Target, primosomal replication protein N from Betaproteobacteria: MNRVVLNAVLVERAALRTTPAGVAVLEMQLQHRSETVEAGVPRTLDFSVDAMAIGEAARTLAAESLGAALRVTGFLAPRSQRSKRVVVHITQVERVPGESASGIR

Starting design, a 76-residue minibinder: SKEELERMKKELIALLEKLLDFLDGFPDEEEKKKWIRANRKDFRGLLDYLKKNLTPEEIKEYEKELKKLQKEIENN

Folding the sequences together gives this model.
Amino acid sequence: MNRVVLNAVLVERAALRTTPAGVAVLEMQLQHRSETVEAGVPRTLDFSVDAMAIGEAARTLAAESLGAALRVTGFLAPRSQRSKRVVVHITQVERVPGESASGIR
Amino acid sequence: SKEELERMKKELIALLEKLLDFLDGFPDEEEKKKWIRANRKDFRGLLDYLKKNLTPEEIKEYEKELKKLQKEIENN
Repeated sequence: MNRVVLNAVLVERAALRTTPAGVAVLEMQLQHRSETVEAGVPRTLDFSVDAMAIGEAARTLAAESLGAALRVTGFLAPRSQRSKRVVVHITQVERVPGESASGIR
Repeated sequence: SKEELERMKKELIALLEKLLDFLDGFPDEEEKKKWIRANRKDFRGLLDYLKKNLTPEEIKEYEKELKKLQKEIENN
């Protein structure tokens, strides 16, 4: 099983690429920040991760504002066949209302 | 021009390879099928574009995978 579900903020995005065949491709960076408890101890998680999307998800993400709060579903894969760096391949995305603006309002 | 056409064909093949690698990365066949169905319109367009712009010989390496894709978008 190789499945990722992540609440994250869209912090960087490349220009949307649309091929002559009409398939959209988008590369981006996501930032995850959460508070959790591990073995009774509070922990803050704060990290960024590279992500990509193809098709409908790419078009949806290209239309989002930077700073948008999202829930992404996908899987991890190497950036290239020989790379040790991984990218989140997004297969589904939804907007999380109110989360991205919580610290601003 | 002929050079522009060949460049377009190379770029199209590179895209196809990237897409097939993405599909191969799915951890589960049912999730892959669901994703393909959610993007049915895009894939129908891609298959149509490939048929119009490439010969069977030019896509022969990918024929098996493209046939699977077409069946999936037609059957559900």

The site lies mostly on the target's strands, where Met52, Ile54, Phe75, His89 and Thr91 form a largely nonpolar patch. The target also offers its N-terminal Met1, Asn2 and Arg3, a stretch from Thr19 to Val23, and a helix bearing Glu56 and Arg59. The binder faces them with two helices and the loop between.

All structures and binding effects here are computed, and none has been tested at the bench. Each step alters the parent sequence, meaning the best design so far, and is compared with it.

Could changing Phe26 to His weaken the interaction with the target? This binder loop residue rests against the target's Phe75 and Thr91. Yes, the predicted weakening is large, and the substitution is dropped. The variant cannot be placed reliably on the target, so its contacts are unknown. Histidine keeps a ring, but is probably too polar to cover this surface as phenylalanine does.

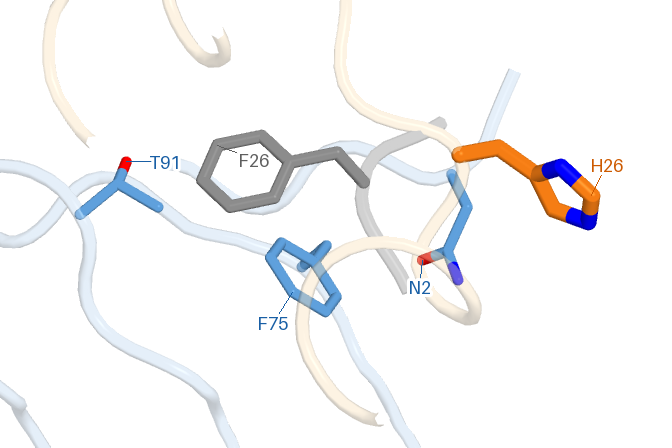
Phe26 to His, overlaid on the parent's pose, with the old side chain gray, the new one orange and target Asn2, Phe75 and Thr91 blue. The close-ups each come from a single predicted structure, whose polar contacts are dashed; the text counts only contacts that most of the models share.

Can I swap Phe22 to Lys without worrying about losing binding? From the binder's first helix, Phe22 touches target Ile54, Phe75 and His89. No, binding is expected to drop, so Phe22 stays. No dependable bound arrangement emerges. A likely reason is that lysine removes a broad nonpolar face and brings a charge that is costly to bury.

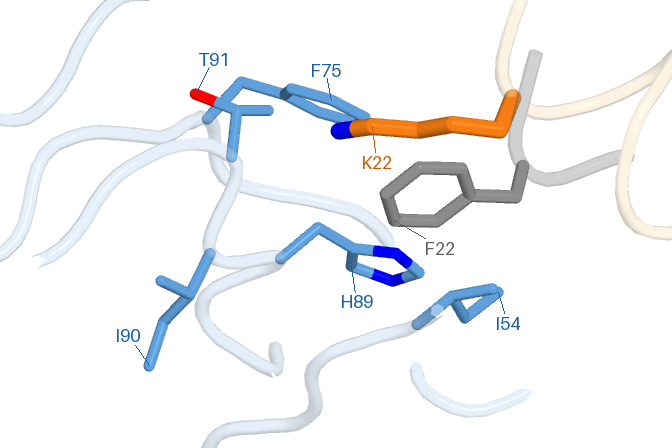
Phe22 to Lys, overlaid on the parent's pose, beside target Ile54, Phe75, His89 and Thr91.

Is Phe26 to Arg, together with Glu31 to Ser, a gain or a loss for binding? Phe26 covers target Phe75 and Thr91, while Glu31, on the binder's second helix, forms a salt bridge with target Arg3. The prediction is a heavy loss, and neither substitution is kept. The variant's placement is uncertain. A charge on the nonpolar patch and a missing salt bridge could each hurt, but this step cannot separate them.

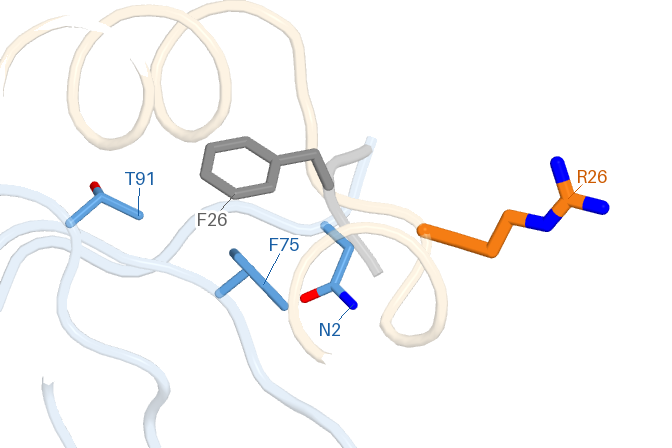
Phe26 to Arg, overlaid on the parent's pose, near target Asn2, Phe75 and Thr91.

Might Trp35 to Ser loosen the binder's hold? The tryptophan extends from the second helix onto target Ile54 and Thr91. Yes, modeled binding weakens, and the parent sequence stands. There is no trustworthy structure to inspect, but serine is presumably too small and polar to replace the indole ring.

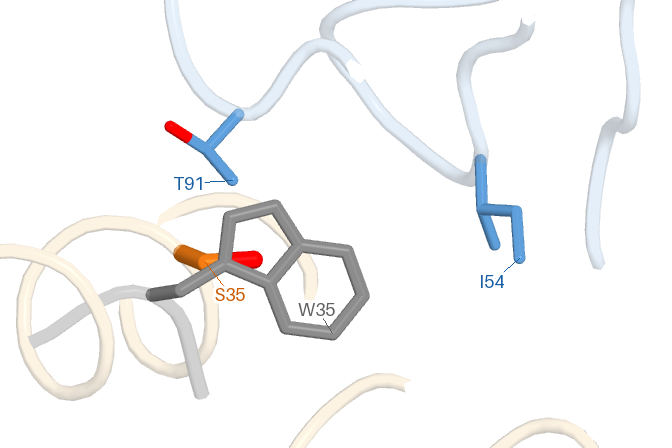
Trp35 to Ser, overlaid on the parent's pose, with target Ile54 and Thr91.

Can I order the Tyr49 to Trp variant without risking binding? Tyr49, farther along the binder's second helix, lies against target Pro20 and Ala21. Yes, binding is predicted to improve, and Trp49 enters the parent sequence. The new ring only grazes target Ala21, so its own contacts do not explain the gain. Elsewhere, binder Met8 and Leu12 now meet target Pro20, and binder Glu11 forms a salt bridge with target Arg17. The benefit may come indirectly, through the seating of the first helix.

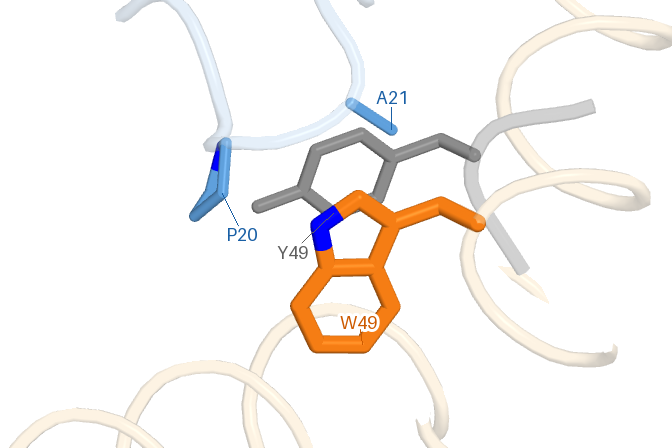
Tyr49 to Trp next to target Pro20 and Ala21.

Would you call Glu11 to Asp plus Phe22 to Ile a gain or a loss? On the binder's first helix, Glu11 pairs with target Arg17 and touches Thr19, while Phe22 now nestles among target Met52, Ile54, Phe75, His89 and Thr91. A loss, by the computed estimate, so both are discarded. Asp11 makes no consistent contact, and Ile22 retains only target Phe75. Binder Lys18 loses a hydrogen bond to target His89, although Trp49 picks up target Pro20. Both new side chains probably lack reach, and either could be responsible.

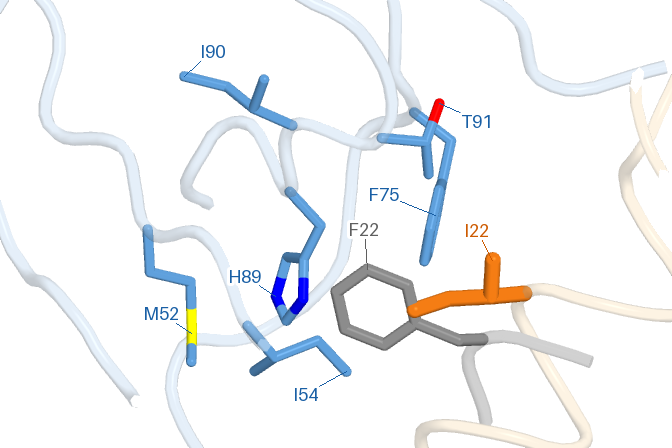
Phe22 to Ile among target Met52, Ile54, Phe75, His89 and Thr91.

Could Pro27 to Ser weaken the interaction? In the parent sequence, this loop proline leans on target Arg3. Unlikely; it is predicted to strengthen it, and Ser27 is carried forward. The serine only brushes target Met1, Asn2 and Arg3, which leaves the reason unclear. Removing proline frees the backbone and restores an amide hydrogen, which may help the loop fit the target's N-terminus.

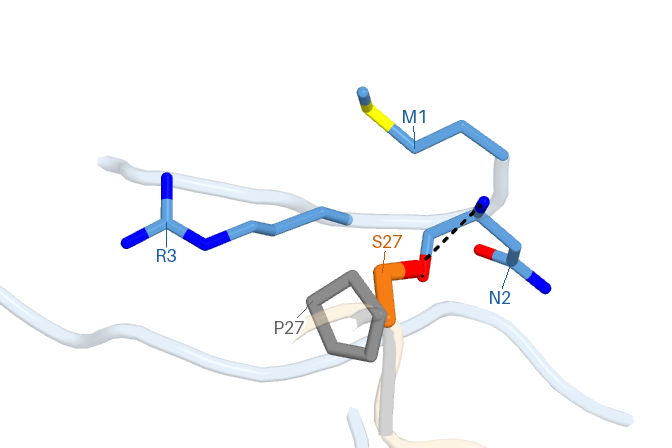
Pro27 to Ser beside target Met1, Asn2 and Arg3.

Is it safe for binding to change Glu31 to Ile? The binder's glutamate is the salt-bridge partner of target Arg3. No, predicted binding falls sharply, and Glu31 remains. Isoleucine manages only a glancing contact with target Gln92. Because this substitution comes alone, it suggests that the charge pair is valuable and that a nonpolar side chain finds little here to replace it.

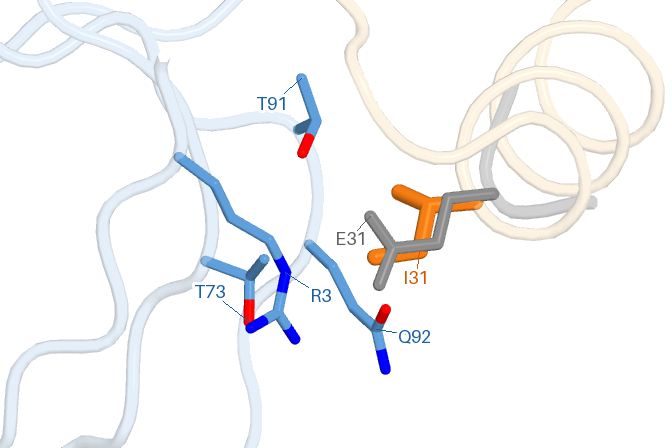
Glu31 to Ile with target Arg3, Thr73, Thr91 and Gln92.

In your view, does binding gain or lose from Phe22 to Gln? The binder's ring contacts target Met52, Ile54, Phe75, His89 and Thr91. It loses a great deal in the prediction, so the parent sequence is unchanged. Glutamine keeps only target Phe75 and Thr91. Binder Lys18 gives up hydrogen bonds to target His89 and the Arg79 backbone, while Trp49 settles onto target Pro20 and Ala21. Together with the lysine and isoleucine variants, this suggests that position 22 needs both breadth and nonpolar character.

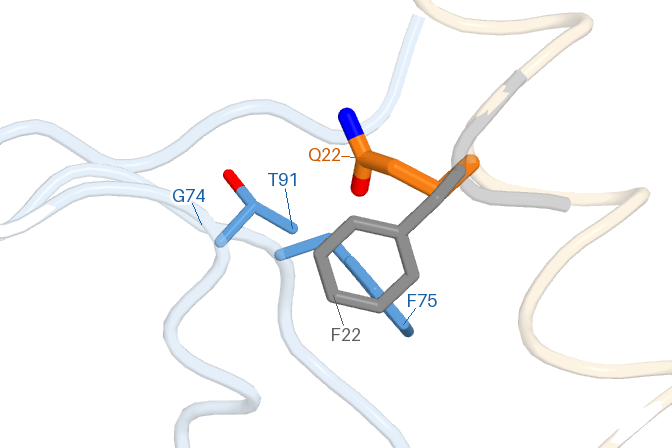
Phe22 to Gln, with the parent overlaid on the variant's pose, near target Gly74, Phe75 and Thr91.

Could Leu12 to Asp cost the binder some of its grip? This first-helix leucine sits against target Thr19, Pro20 and Ala21. Probably not; computed binding improves, and Asp12 joins the parent sequence. The aspartate hydrogen-bonds to target Thr19 and the backbone of Ala21, still fitting snugly against that alanine. Binder Glu11 gains contact with target Thr19 and Pro20, and Phe22 with target Ile90. In exchange, binder Lys18 loses both hydrogen bonds and Leu19 leaves target Ile54. The likely lesson is that a surface covered by a nonpolar residue can hold hydrogen-bond donors that a short carboxylate serves better.

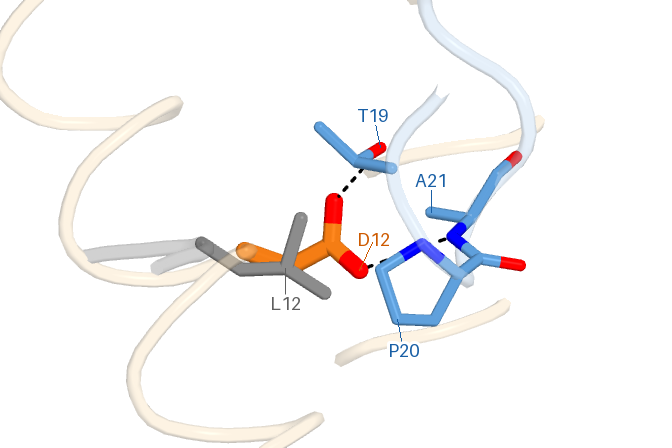
Leu12 to Asp alongside target Thr19, Pro20 and Ala21.

Can I combine Leu15 to Met with Leu19 to Ile and not lose binding? Both lie on the binder's first helix, where Leu15 touches target Thr19 and Val23, and Leu19 has no stable partner. Yes, binding is expected to improve, and both are kept. Met15 preserves those contacts and extends to target Ile54, which Ile19 just skims. Binder Lys18 recovers its two hydrogen bonds, Phe22 trades target Ile90 for Met52, and binder Phe43 parts from target Ile54. Flexible methionine may link two parts of the site, though neither substitution is tested alone.

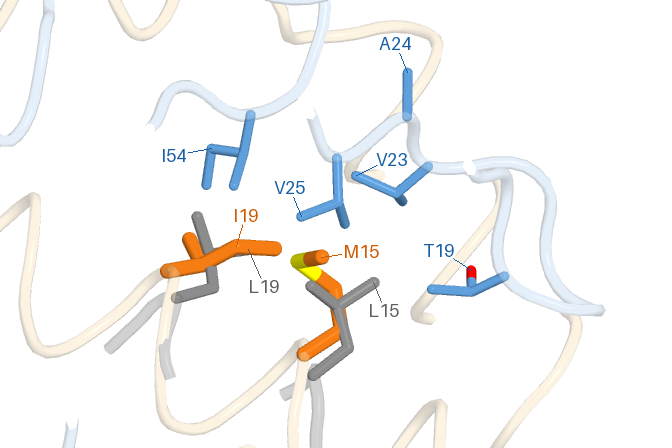
Leu15 to Met and Leu19 to Ile with target Thr19, Val23 and Ile54.

Would you kindly tell me whether Asp21 to Leu with Ala38 to Met is a gain or a loss? Asp21, on the binder's first helix, makes faint contact with target Phe75, as Ala38 on the second does with target Glu56. Seemingly neither; predicted binding is about level, and the pair is not adopted. Both new side chains press more closely on those same partners, but binder Asp42 now sits near the like charge of target Glu56. That repulsion may offset the added packing.

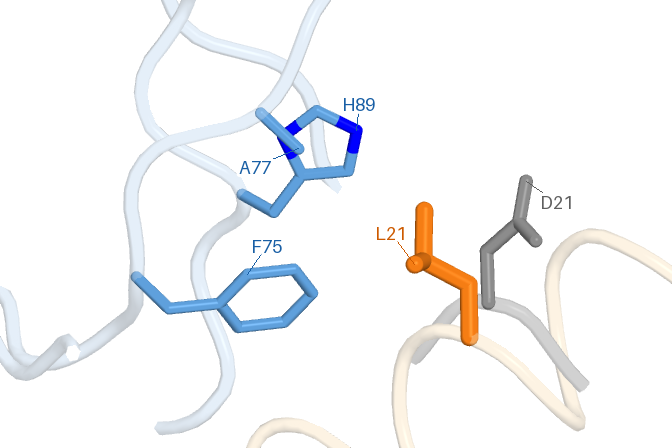
Asp21 to Leu near target Phe75, Ala77 and His89.

Might Asp21 to Glu weaken the interaction? The binder's aspartate scarcely reaches target Phe75. Unlikely; modeled binding stays similar, and Asp21 is retained. The longer glutamate makes only light contact with target Phe75, Ala77 and His89, as might be expected of a tolerant position at the rim.

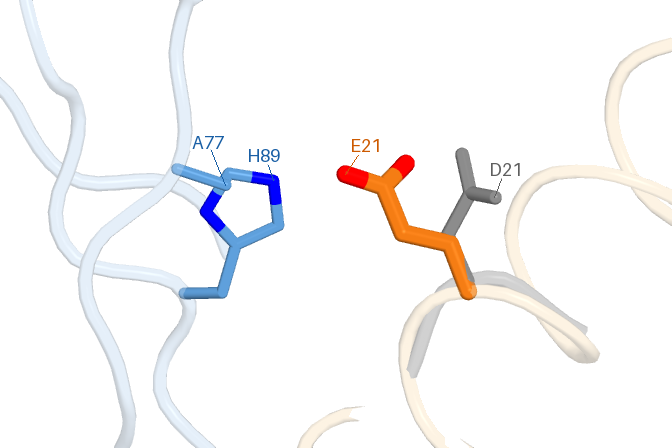
Asp21 to Glu near target Ala77 and His89.

Can I order Ser27 to Glu with no fear for binding? In the current parent sequence, this loop serine hydrogen-bonds to the backbone of target Asn2. No, binding is predicted to drop, so serine stays. Glutamate rests on target Met1 instead, and binder Lys18 loses its bond to the target's Arg79 backbone. A small polar residue probably allows a close approach to the target's main chain that a long, charged one does not.

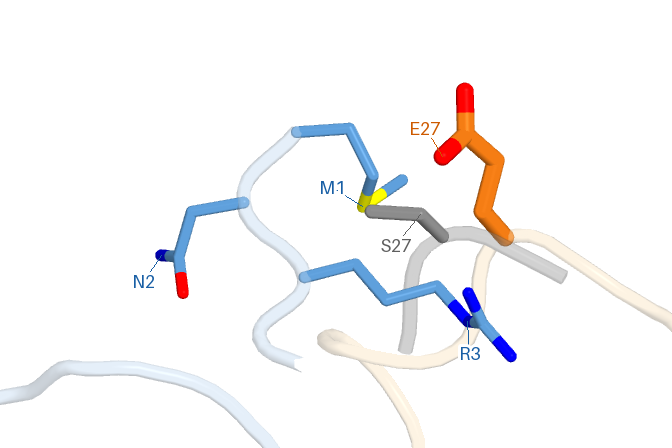
Ser27 to Glu beside target Met1, Asn2 and Arg3.

Does Trp49 to Val count as a gain or a loss? The binder's tryptophan now lies across target Pro20 and Ala21. The prediction is a wash, and Trp49 stays. Valine still touches target Ala21, while binder Asp12 takes up contact with target Pro20. A large ring therefore seems unnecessary here in this parent sequence.

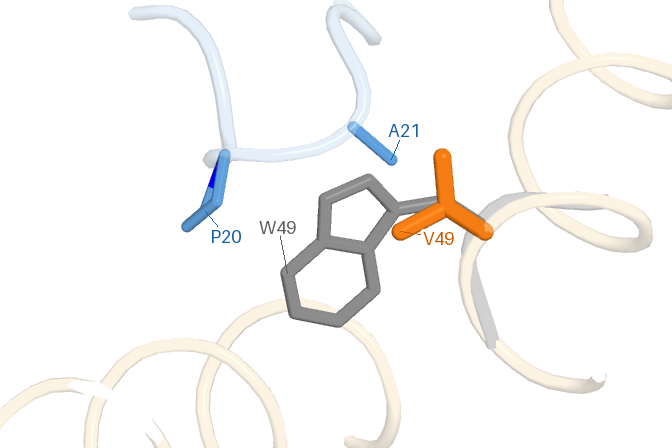
Trp49 to Val next to target Pro20 and Ala21.

Could Asp42 to Leu weaken binding? This aspartate, on the binder's second helix, forms a salt bridge with target Arg59. Probably not; the estimate hardly moves, and the parent sequence keeps Asp42. Leucine lies against target Gly55 and Glu56, and binder Asn39 adds packing against that glutamate. These contacts may compensate for the lost bridge, or the bridge may contribute little.

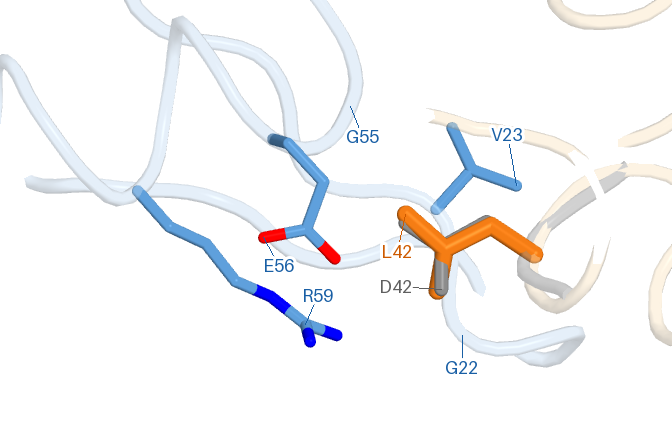
Asp42 to Leu with target Gly55, Glu56 and Arg59.

Can I change Trp49 to Phe without giving up binding? The binder's indole covers target Pro20 and Ala21. Yes, binding is expected to hold steady, though the substitution is not carried forward. Phenylalanine touches the same two residues, suggesting that several nonpolar shapes serve about equally well here.

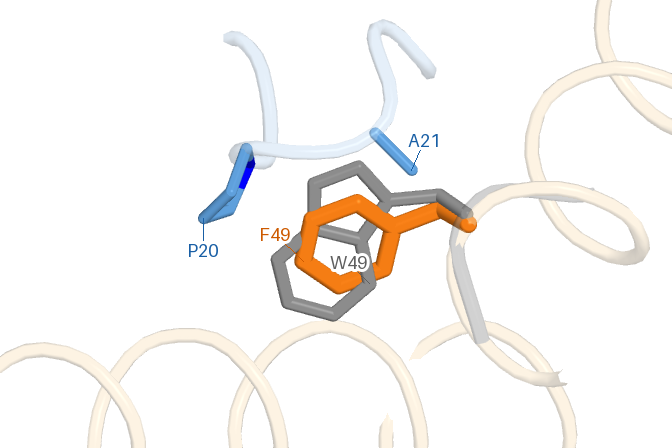
Trp49 to Phe next to target Pro20 and Ala21.

The best design overall carries Leu12 to Asp, Leu15 to Met, Leu19 to Ile, Pro27 to Ser and Tyr49 to Trp. Its interface is modeled with confidence, and its predicted binding is far better than that of the starting design.

Final sequence: SKEELERMKKEDIAMLEKILDFLDGFSDEEEKKKWIRANRKDFRGLLDWLKKNLTPEEIKEYEKELKKLQKEIENN

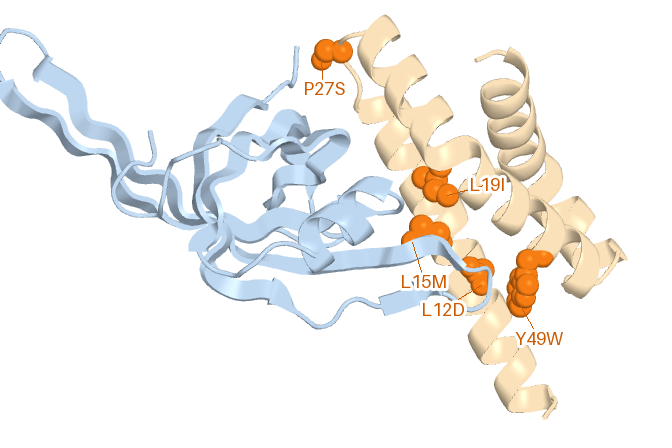
The whole final complex, with the target pale blue, the binder pale orange and the side chains that differ from the start as orange spheres.

Against this target, the predictions favor large aromatic side chains at binder positions 22, 26 and 35, covering the patch around target Ile54, Phe75 and Thr91. They also favor glutamate at 31 to pair with target Arg3, aspartate at 12 to hydrogen-bond with target Thr19 and Ala21, and serine at 27 beside the target's N-terminal backbone. Binder Met15 and Ile19 are supported as a pair. Binder Lys18 and Asn39 add hydrogen bonds, but their worth is untested.

There is more freedom at binder positions 21, 38 and 42, and at 49, where tryptophan, phenylalanine and valine fare alike. The predictions argue against putting small, polar or charged residues in place of the three central aromatics, removing the acid at 31, or placing proline or glutamate at 27.